Mutations in a minibinder designed against a Paracoccaceae glyoxalase

The target is a glyoxalase from unclassified Paracoccaceae.

Target sequence: MRLDHIQLAIPQDSEDTCREFWVHCLQFKEIEKPENLKLRGGAWFHKEAVEIHLGVETPFFAAKKAHPGIAVKDIHALAGHLEQQGFSVIWDTALPDRDRFFTTDPVGNRIEFLGDT

Starting binder sequence: GGEESGDEAFEEILRKNSEKFLRALLAEARRYAAMLKDASPEEKEEAREVFREMLKHGKGLSEISLDPVAAEELLREMRAVAEEALR

The two are predicted to dock like this:
């Protein structure tokens, strides 16, 4: 088995705001949704082995615990870039052999990034 | 461990951004209320639970806010939106 994708909920009409994070900041590529799903709103993004689906949910509020953990090659460069773009970055030292930090996407979904050792 | 430390990091992000997220939640409450304009009695009954959950989430953000006056005003507006929508 392999992970195919992660779905995150977003508010109605927030797709462009989320593109600022996933496409412009994180350099994900937007991929075309199946025609029968385009009327539901949302957006799909892909980078390397990671595929993220954004789905509109009304009402929206972010989960407290559920979140993706994403491994990245240069975690410190990513953290610096996110901070420059106005996103919060909070480092965590609970893992003895891996750097990691938490952020949110523009709508408040919890996101964890982890360094490769 | 790692789960508790991660929760603390996320809570710190929420604290730093609580007013922004409260404003977004208020906008969501107004959008949901507009969808209920022609709602059936059954749909309005379901909506009571939805607004209760939204207000609970908003109260949590308000309690950690760095600007309690602004946060309380936003929470008050959310309550008013829910009350009007459920009349």

All structures and binding effects described here are computed, and none is measured.

1. Where S5E, D7E and I13W are made, predicted affinity slips. The variant cannot be placed reliably on the target. In the starting binder, loop residue Ser5 hydrogen-bonds to target Asp92, and on helix 1, Asp7 forms salt bridges with target Lys65 and Arg110 while Ile13 lies against Ser88, Ile90, Phe102 and Thr103. Glutamate may repel Asp92, and tryptophan may be too bulky. The starting design remains the parent sequence.

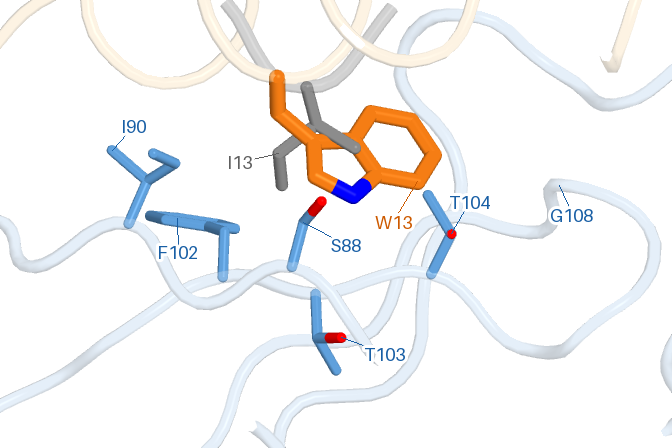
I13W overlaid on the earlier pose near target Ser88, Ile90 and Phe102, with the old side chain gray, the new one orange and target residues blue. The close-ups each come from a single predicted structure, whose polar contacts are dashed; only those that persist from model to model count as bonds in the text.

2. The combination F21Q, E28S and V50A probably gives a worse binder. Its position on the target is uncertain. In the parent sequence, Phe21 touches target Gly108, Glu28 lies against Pro59 and Phe60 and hydrogen-bonds to the Phe60 backbone, and Val50 of helix 2 meets Pro59. Each replacement is smaller, which may leave these target loops poorly covered.

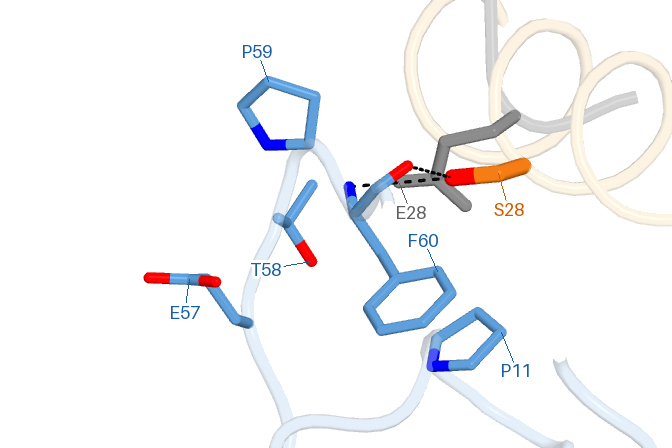
E28S beside target Pro59 and Phe60.

3. For this binder, A9M, E28D and R31A are predicted to hinder binding. No dependable binding mode emerges. Binder Ala9 sits against target Ile90 and Phe102, where methionine may lack room. Aspartate shortens the binder side chain facing Pro59 and Phe60, and alanine cannot reproduce the salt bridge from Arg31 to target Asp13. The three effects cannot be separated.

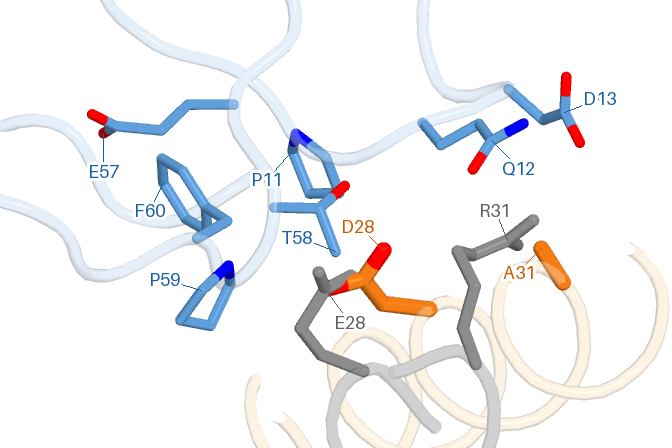
E28D and R31A near target Gln12, Asp13, Pro59 and Phe60.

4. The F10H variant looks, by prediction, like a better binder than the parent sequence. On helix 1, Phe10 touches target Lys64, Thr104 and Arg110, whereas His10 keeps only Arg110. The contacts alone do not explain the gain, although a smaller, more polar ring may suit these charged surroundings. This variant becomes the parent sequence.

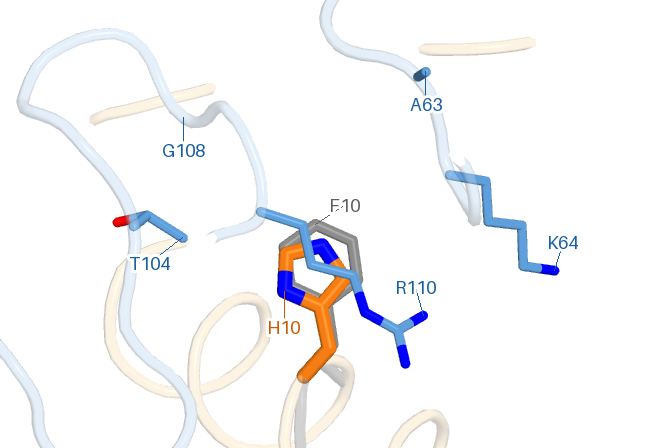
F10H among target Lys64, Thr104 and Arg110.

5. With E3Y, E4A and G60E, the modelled hold on the target is about unchanged. In the binder's N-terminal loop, Tyr3 trades the glutamate's salt bridge with target Lys65 for contact with Ile90 and backbone hydrogen bonds to Trp91 and Thr93. Ala4 grazes target Thr93 and Ala94, and the hydrogen bond to Asp92 passes from binder Ser5 to the Gly6 backbone. On helix 2, Glu60 adds a salt bridge to target Lys64. Gains and losses may cancel, and the mutations are not kept.

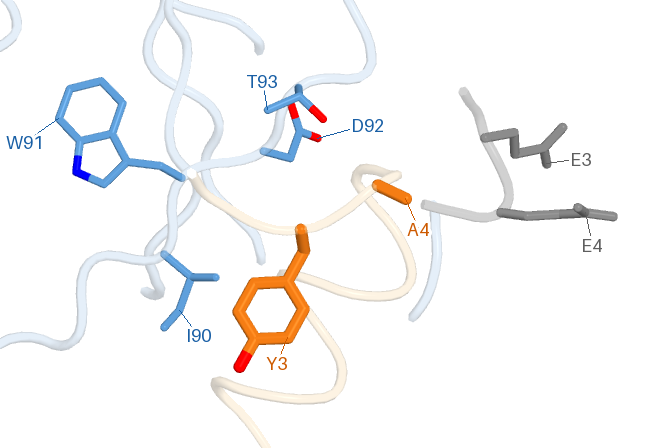
E3Y and E4A near target Ile90, Trp91 and Thr93, with the old binder overlaid on the new pose.

6. Carrying E4A alone, the binder roughly matches the parent sequence in predicted binding. Neither glutamate nor alanine at this loop position makes a lasting contact with the target, which plausibly explains the indifference. The parent sequence is retained.

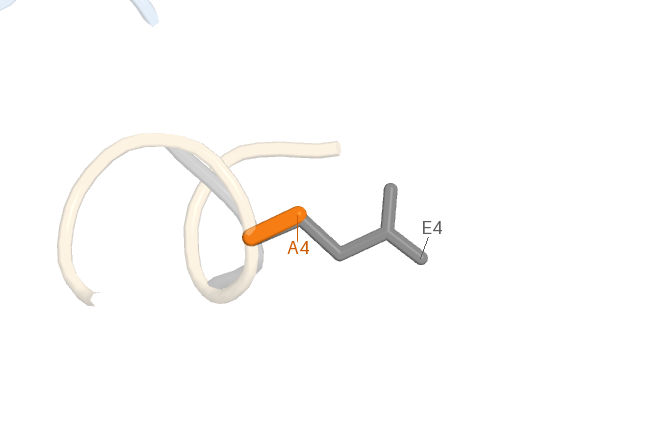
E4A, with no target residue close enough to be drawn.

7. Where E3Y, K16R and E53R are made, predicted affinity climbs. Binder Tyr3 again meets target Ile90 and pairs its backbone with Trp91 and Thr93, while Gly6 replaces Ser5 as the partner of Asp92. Arg16 on helix 1 and Arg53 on helix 2 rest against target Ile90 and Phe61, respectively, which their predecessors only brushed. Arginine's long chain and flat end may cover such nonpolar surfaces well. Since E3Y also appears in neutral variant 5, it may not suffice alone. All three mutations are carried forward.

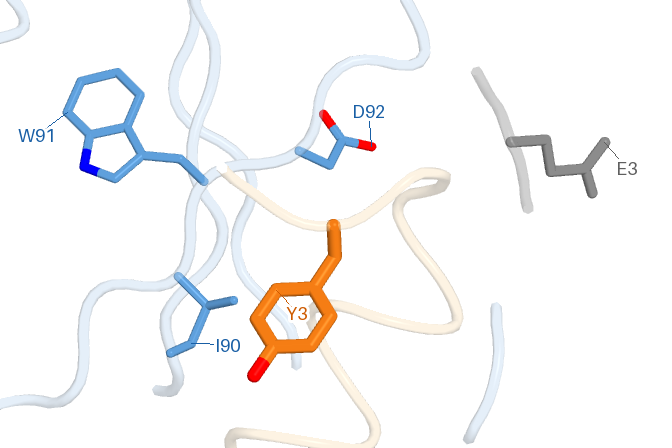
E3Y near target Ile90, Trp91 and Asp92, with the old binder overlaid on the new pose.

8. The single mutation L25M probably yields a worse binder. Leu25 on helix 1 rests against target Phe61, but Met25 makes no stable contact here, and a new contact between binder Ile13 and target Thr104 does not compensate. Branched leucine may fit the aromatic ring more snugly than flexible methionine.

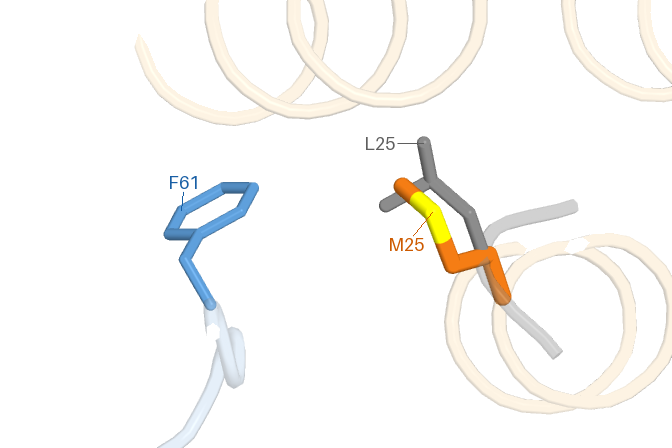
L25M beside target Phe61.

9. For this binder, S5E, I13A and E28D are predicted to hinder binding severely. The model cannot settle on a complex. Alanine removes most of the binder side chain that covers target Ser88, Ile90, Phe102 and Thr103, probably leaving a gap. Glu5 also puts an acid where serine skirts target Asp92, and Asp28 has less reach toward Pro59 and Phe60.

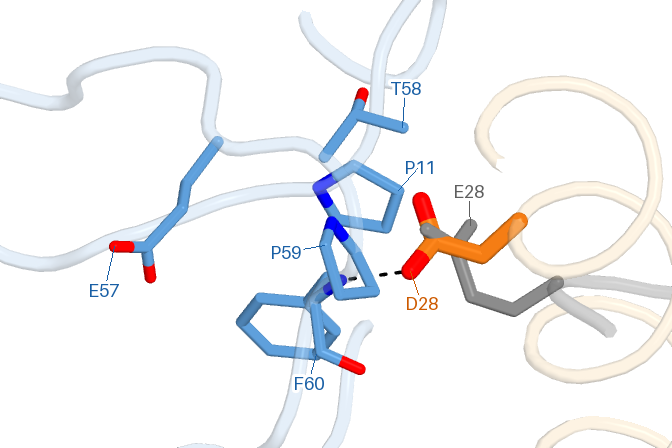
E28D near target Pro59 and Phe60.

10. The Y3V, E28D and R31G variant looks like a far worse binder than the parent sequence in the prediction. Binder Val3 shifts to target Ala94 and Arg100, giving up Ile90 and the backbone pairing with Trp91 and Thr93, and Gly6 loses its bond to Asp92. Gly31 abandons target Gln12 and may destabilize helix 1. Asp28 keeps the glutamate's contacts and adds target Pro11, so the other two mutations are the likelier causes.

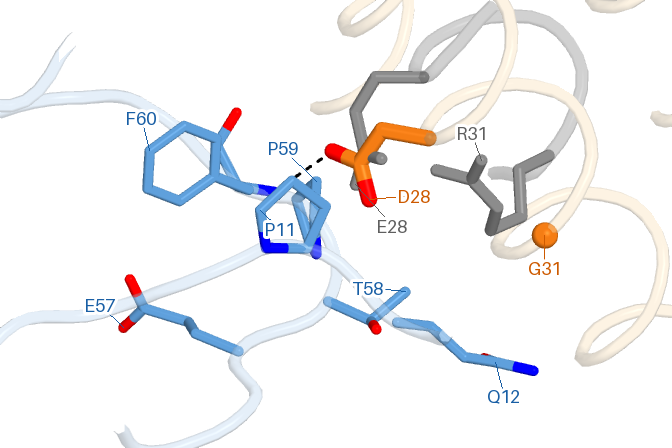
E28D and R31G near target Pro11, Gln12, Pro59 and Phe60.

11. With Y3R, A9I and Y32R, the predicted hold on the target loosens sharply. No trustworthy arrangement is found. In the parent sequence, Tyr3 covers target Ile90 and Tyr32 of helix 1 covers Pro59, and arginine may substitute poorly for either ring. Isoleucine may also crowd the space that binder Ala9 occupies against target Ile90 and Phe102.

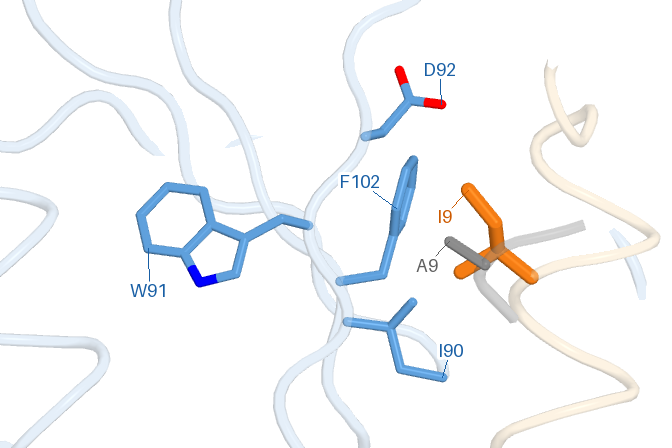
A9I near target Ile90 and Phe102.

12. Carrying E4A, V50T and E77R, the binder outperforms the parent sequence in computed binding. Binder Ala4 only skims target Asp92, Thr93 and Ala94, and Thr50 touches Pro59 just as the similarly shaped valine does. Position 77 on helix 3 has no persistent target contact with either side chain. The contacts do not account for the gain. This variant becomes the parent sequence.

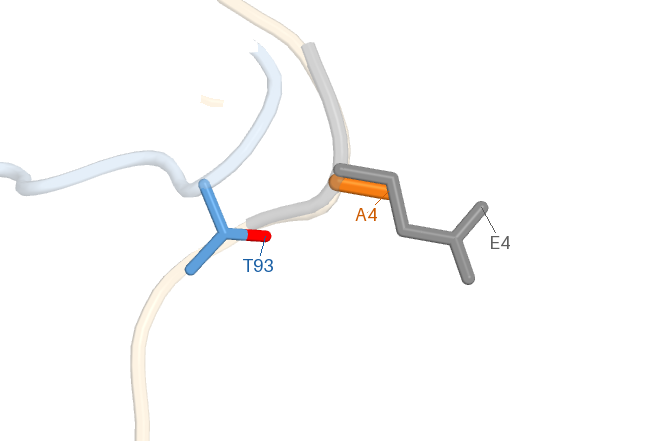
E4A beside target Thr93.

13. Where F21N, L25M and E49K are made, predicted affinity falls steeply. Binder Asn21 loses the phenylalanine's contact with target Gly108, and the nearby hydrogen bond from binder Asn17 to target Ser88 disappears. Met25 does reach target Phe61 here, while position 49 on helix 2 stays out of contact. Losing the ring at position 21 may matter most, although L25M is unfavorable alone.

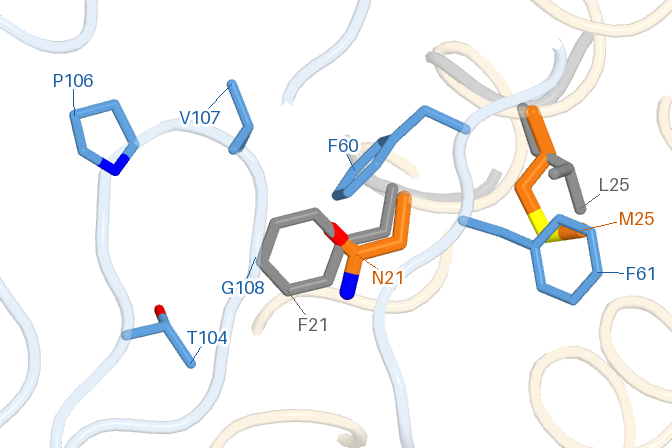
F21N and L25M near target Phe61 and Gly108.

14. The combination M54F, H57T and G60E, all on helix 2, probably gives a better binder. Binder Phe54 takes over the methionine's contacts with target Pro59 and Phe61, and its ring may fit those rings more closely. Thr57 largely withdraws from Phe61. Glu60 forms a salt bridge with target Lys64, although binder Lys56 now sits near that same positive charge. Binder Arg31 also gains a hydrogen bond to the target's Gln12 backbone. The three mutations are carried forward together.

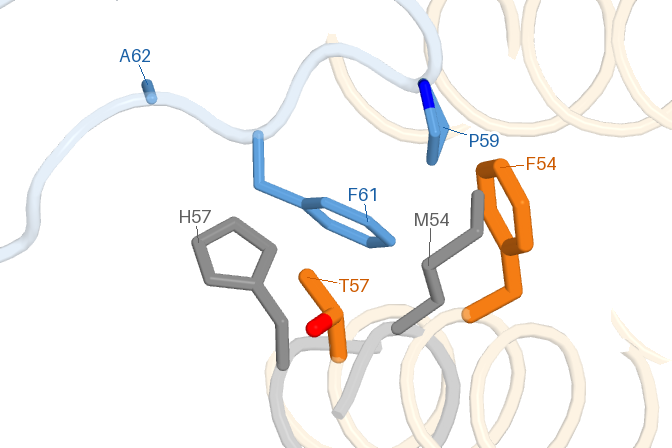
M54F and H57T beside target Pro59 and Phe61.

15. For this binder, Y3E, H10Y and R53S are expected to hinder binding greatly. Binder Glu3 loses the tyrosine's contacts with target Ile90, Trp91 and Thr93, and the bond to Asp92 reverts from Gly6 to Ser5. Ser53 still touches target Phe61, with a much smaller side chain. Tyr10 adds contacts with target Lys64 and Thr104 and a hydrogen bond to the Gly108 backbone, but, as with Phe10, broader contact here need not be beneficial.

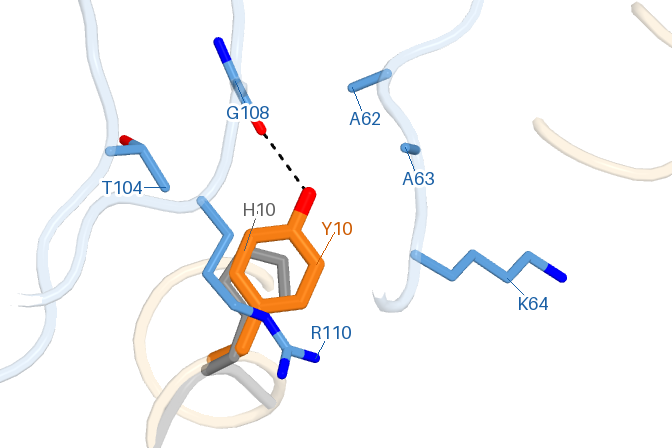
H10Y among target Lys64, Thr104, Gly108 and Arg110.

16. The S5E, A9E and R53S variant is modelled as a far worse binder than the parent sequence. Its placement is unresolved. Binder Glu9 would press a charge against nonpolar target Ile90 and Phe102, Glu5 would approach acidic Asp92, and Ser53 would cover less of Phe61. Any of these could contribute.

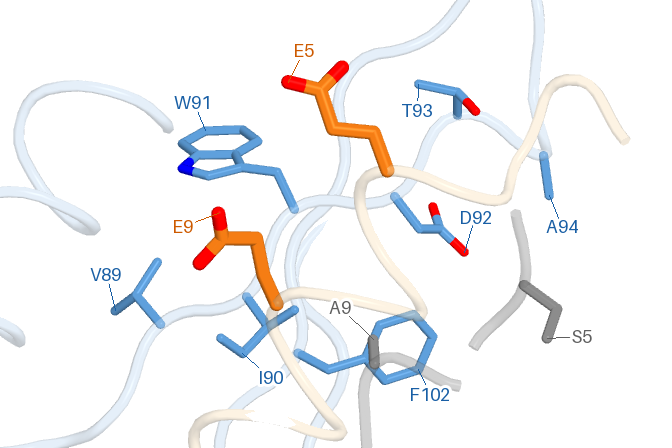
A9E and S5E overlaid on the earlier pose near target Ile90, Asp92 and Phe102.

17. With E60H, the predicted hold on the target loosens. Binder His60 forms no lasting contact, so the salt bridge to target Lys64 is lost, as is the distant hydrogen bond from binder Arg31 to target Gln12. This single mutation suggests that the charge pair is useful in this parent sequence, although it brings no net gain in variant 5.

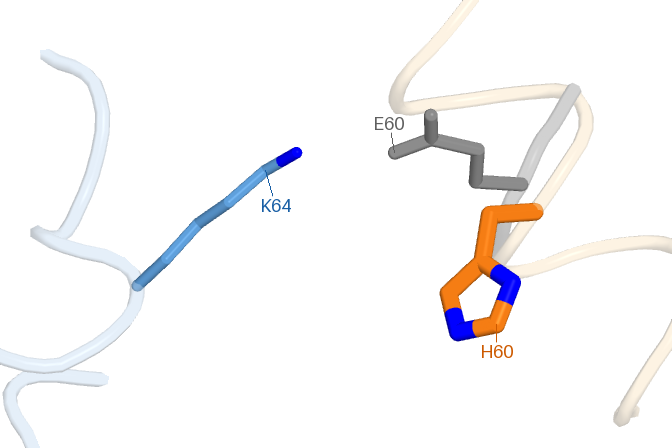
E60H beside target Lys64.

18. Carrying G6L, Y32I and F54Y, the binder falls far short of the parent sequence in predicted binding. No credible complex is obtained. Binder Gly6, at the start of helix 1, hydrogen-bonds through its backbone to target Asp92, an approach that leucine may obstruct. Ile32 removes a ring from target Pro59, and Tyr54 brings a hydroxyl to the nonpolar patch of Pro59 and Phe61.

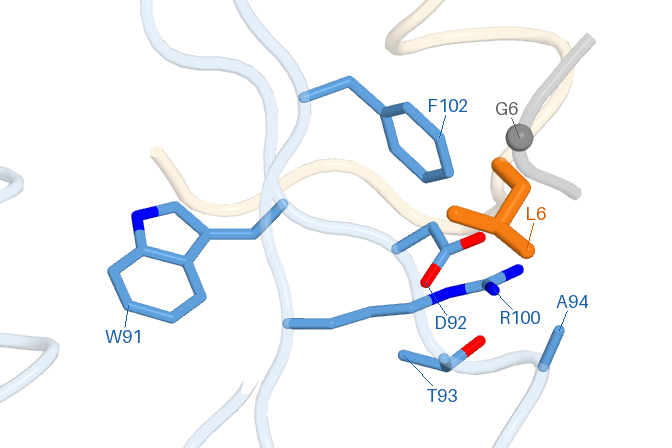
G6L overlaid on the earlier pose near target Asp92, Arg100 and Phe102.

The best design overall is variant 14, which carries E3Y, E4A, F10H, K16R, V50T, E53R, M54F, H57T, G60E and E77R. It is predicted to bind far better than the starting design, and its interface is modelled with confidence.

Final binder sequence: GGYASGDEAHEEILRRNSEKFLRALLAEARRYAAMLKDASPEEKEEARETFRRFLKTGKELSEISLDPVAAEELLRRMRAVAEEALR

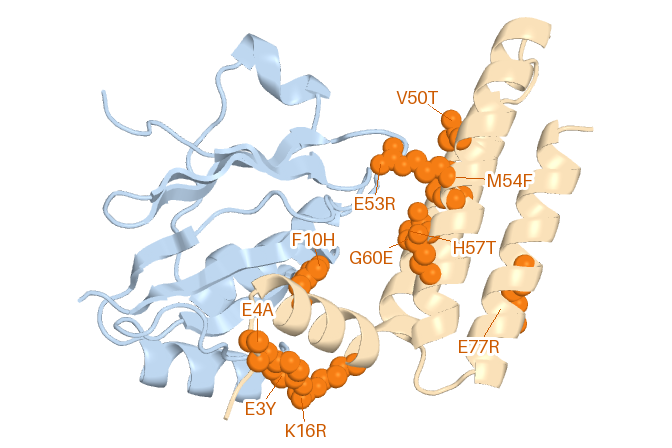
The final complex, with the target pale blue, the binder pale orange and side chains that differ from the start as orange spheres.

The predictions favor a binder that covers two nonpolar patches. At target Ile90 and Phe102, they favor small Ala9, medium-sized hydrophobic Ile13 and aromatic Tyr3, whose backbone pairs with Trp91 and Thr93, with Gly6 allowing a close approach to Asp92. At target Pro59 and Phe61, they favor branched Leu25 and the rings of Tyr32 and Phe54, flanked by Thr50 and Arg53. Between the patches, binder Phe21 covers target Thr104 and Gly108, and histidine is preferred to phenylalanine at position 10, against Arg110.

Polar partners complete the modelled interface: acidic binder Asp7 for target Lys65 and Arg110, acidic Glu60 for Lys64, and hydrogen bonds from Asn17 to Ser88 and from Glu28 and Arg31 to the backbones of Phe60 and Gln12.

The predictions disfavor methionine at binder position 25 and histidine at position 60, each tested alone. Less certainly, because the evidence comes from combined mutations, they argue against glutamate at position 5, bulk at 6 or 9, charge at 9, large size changes at 13, shortening the side chains at 28, 31 or 53, and removing the rings at 3, 21 or 32.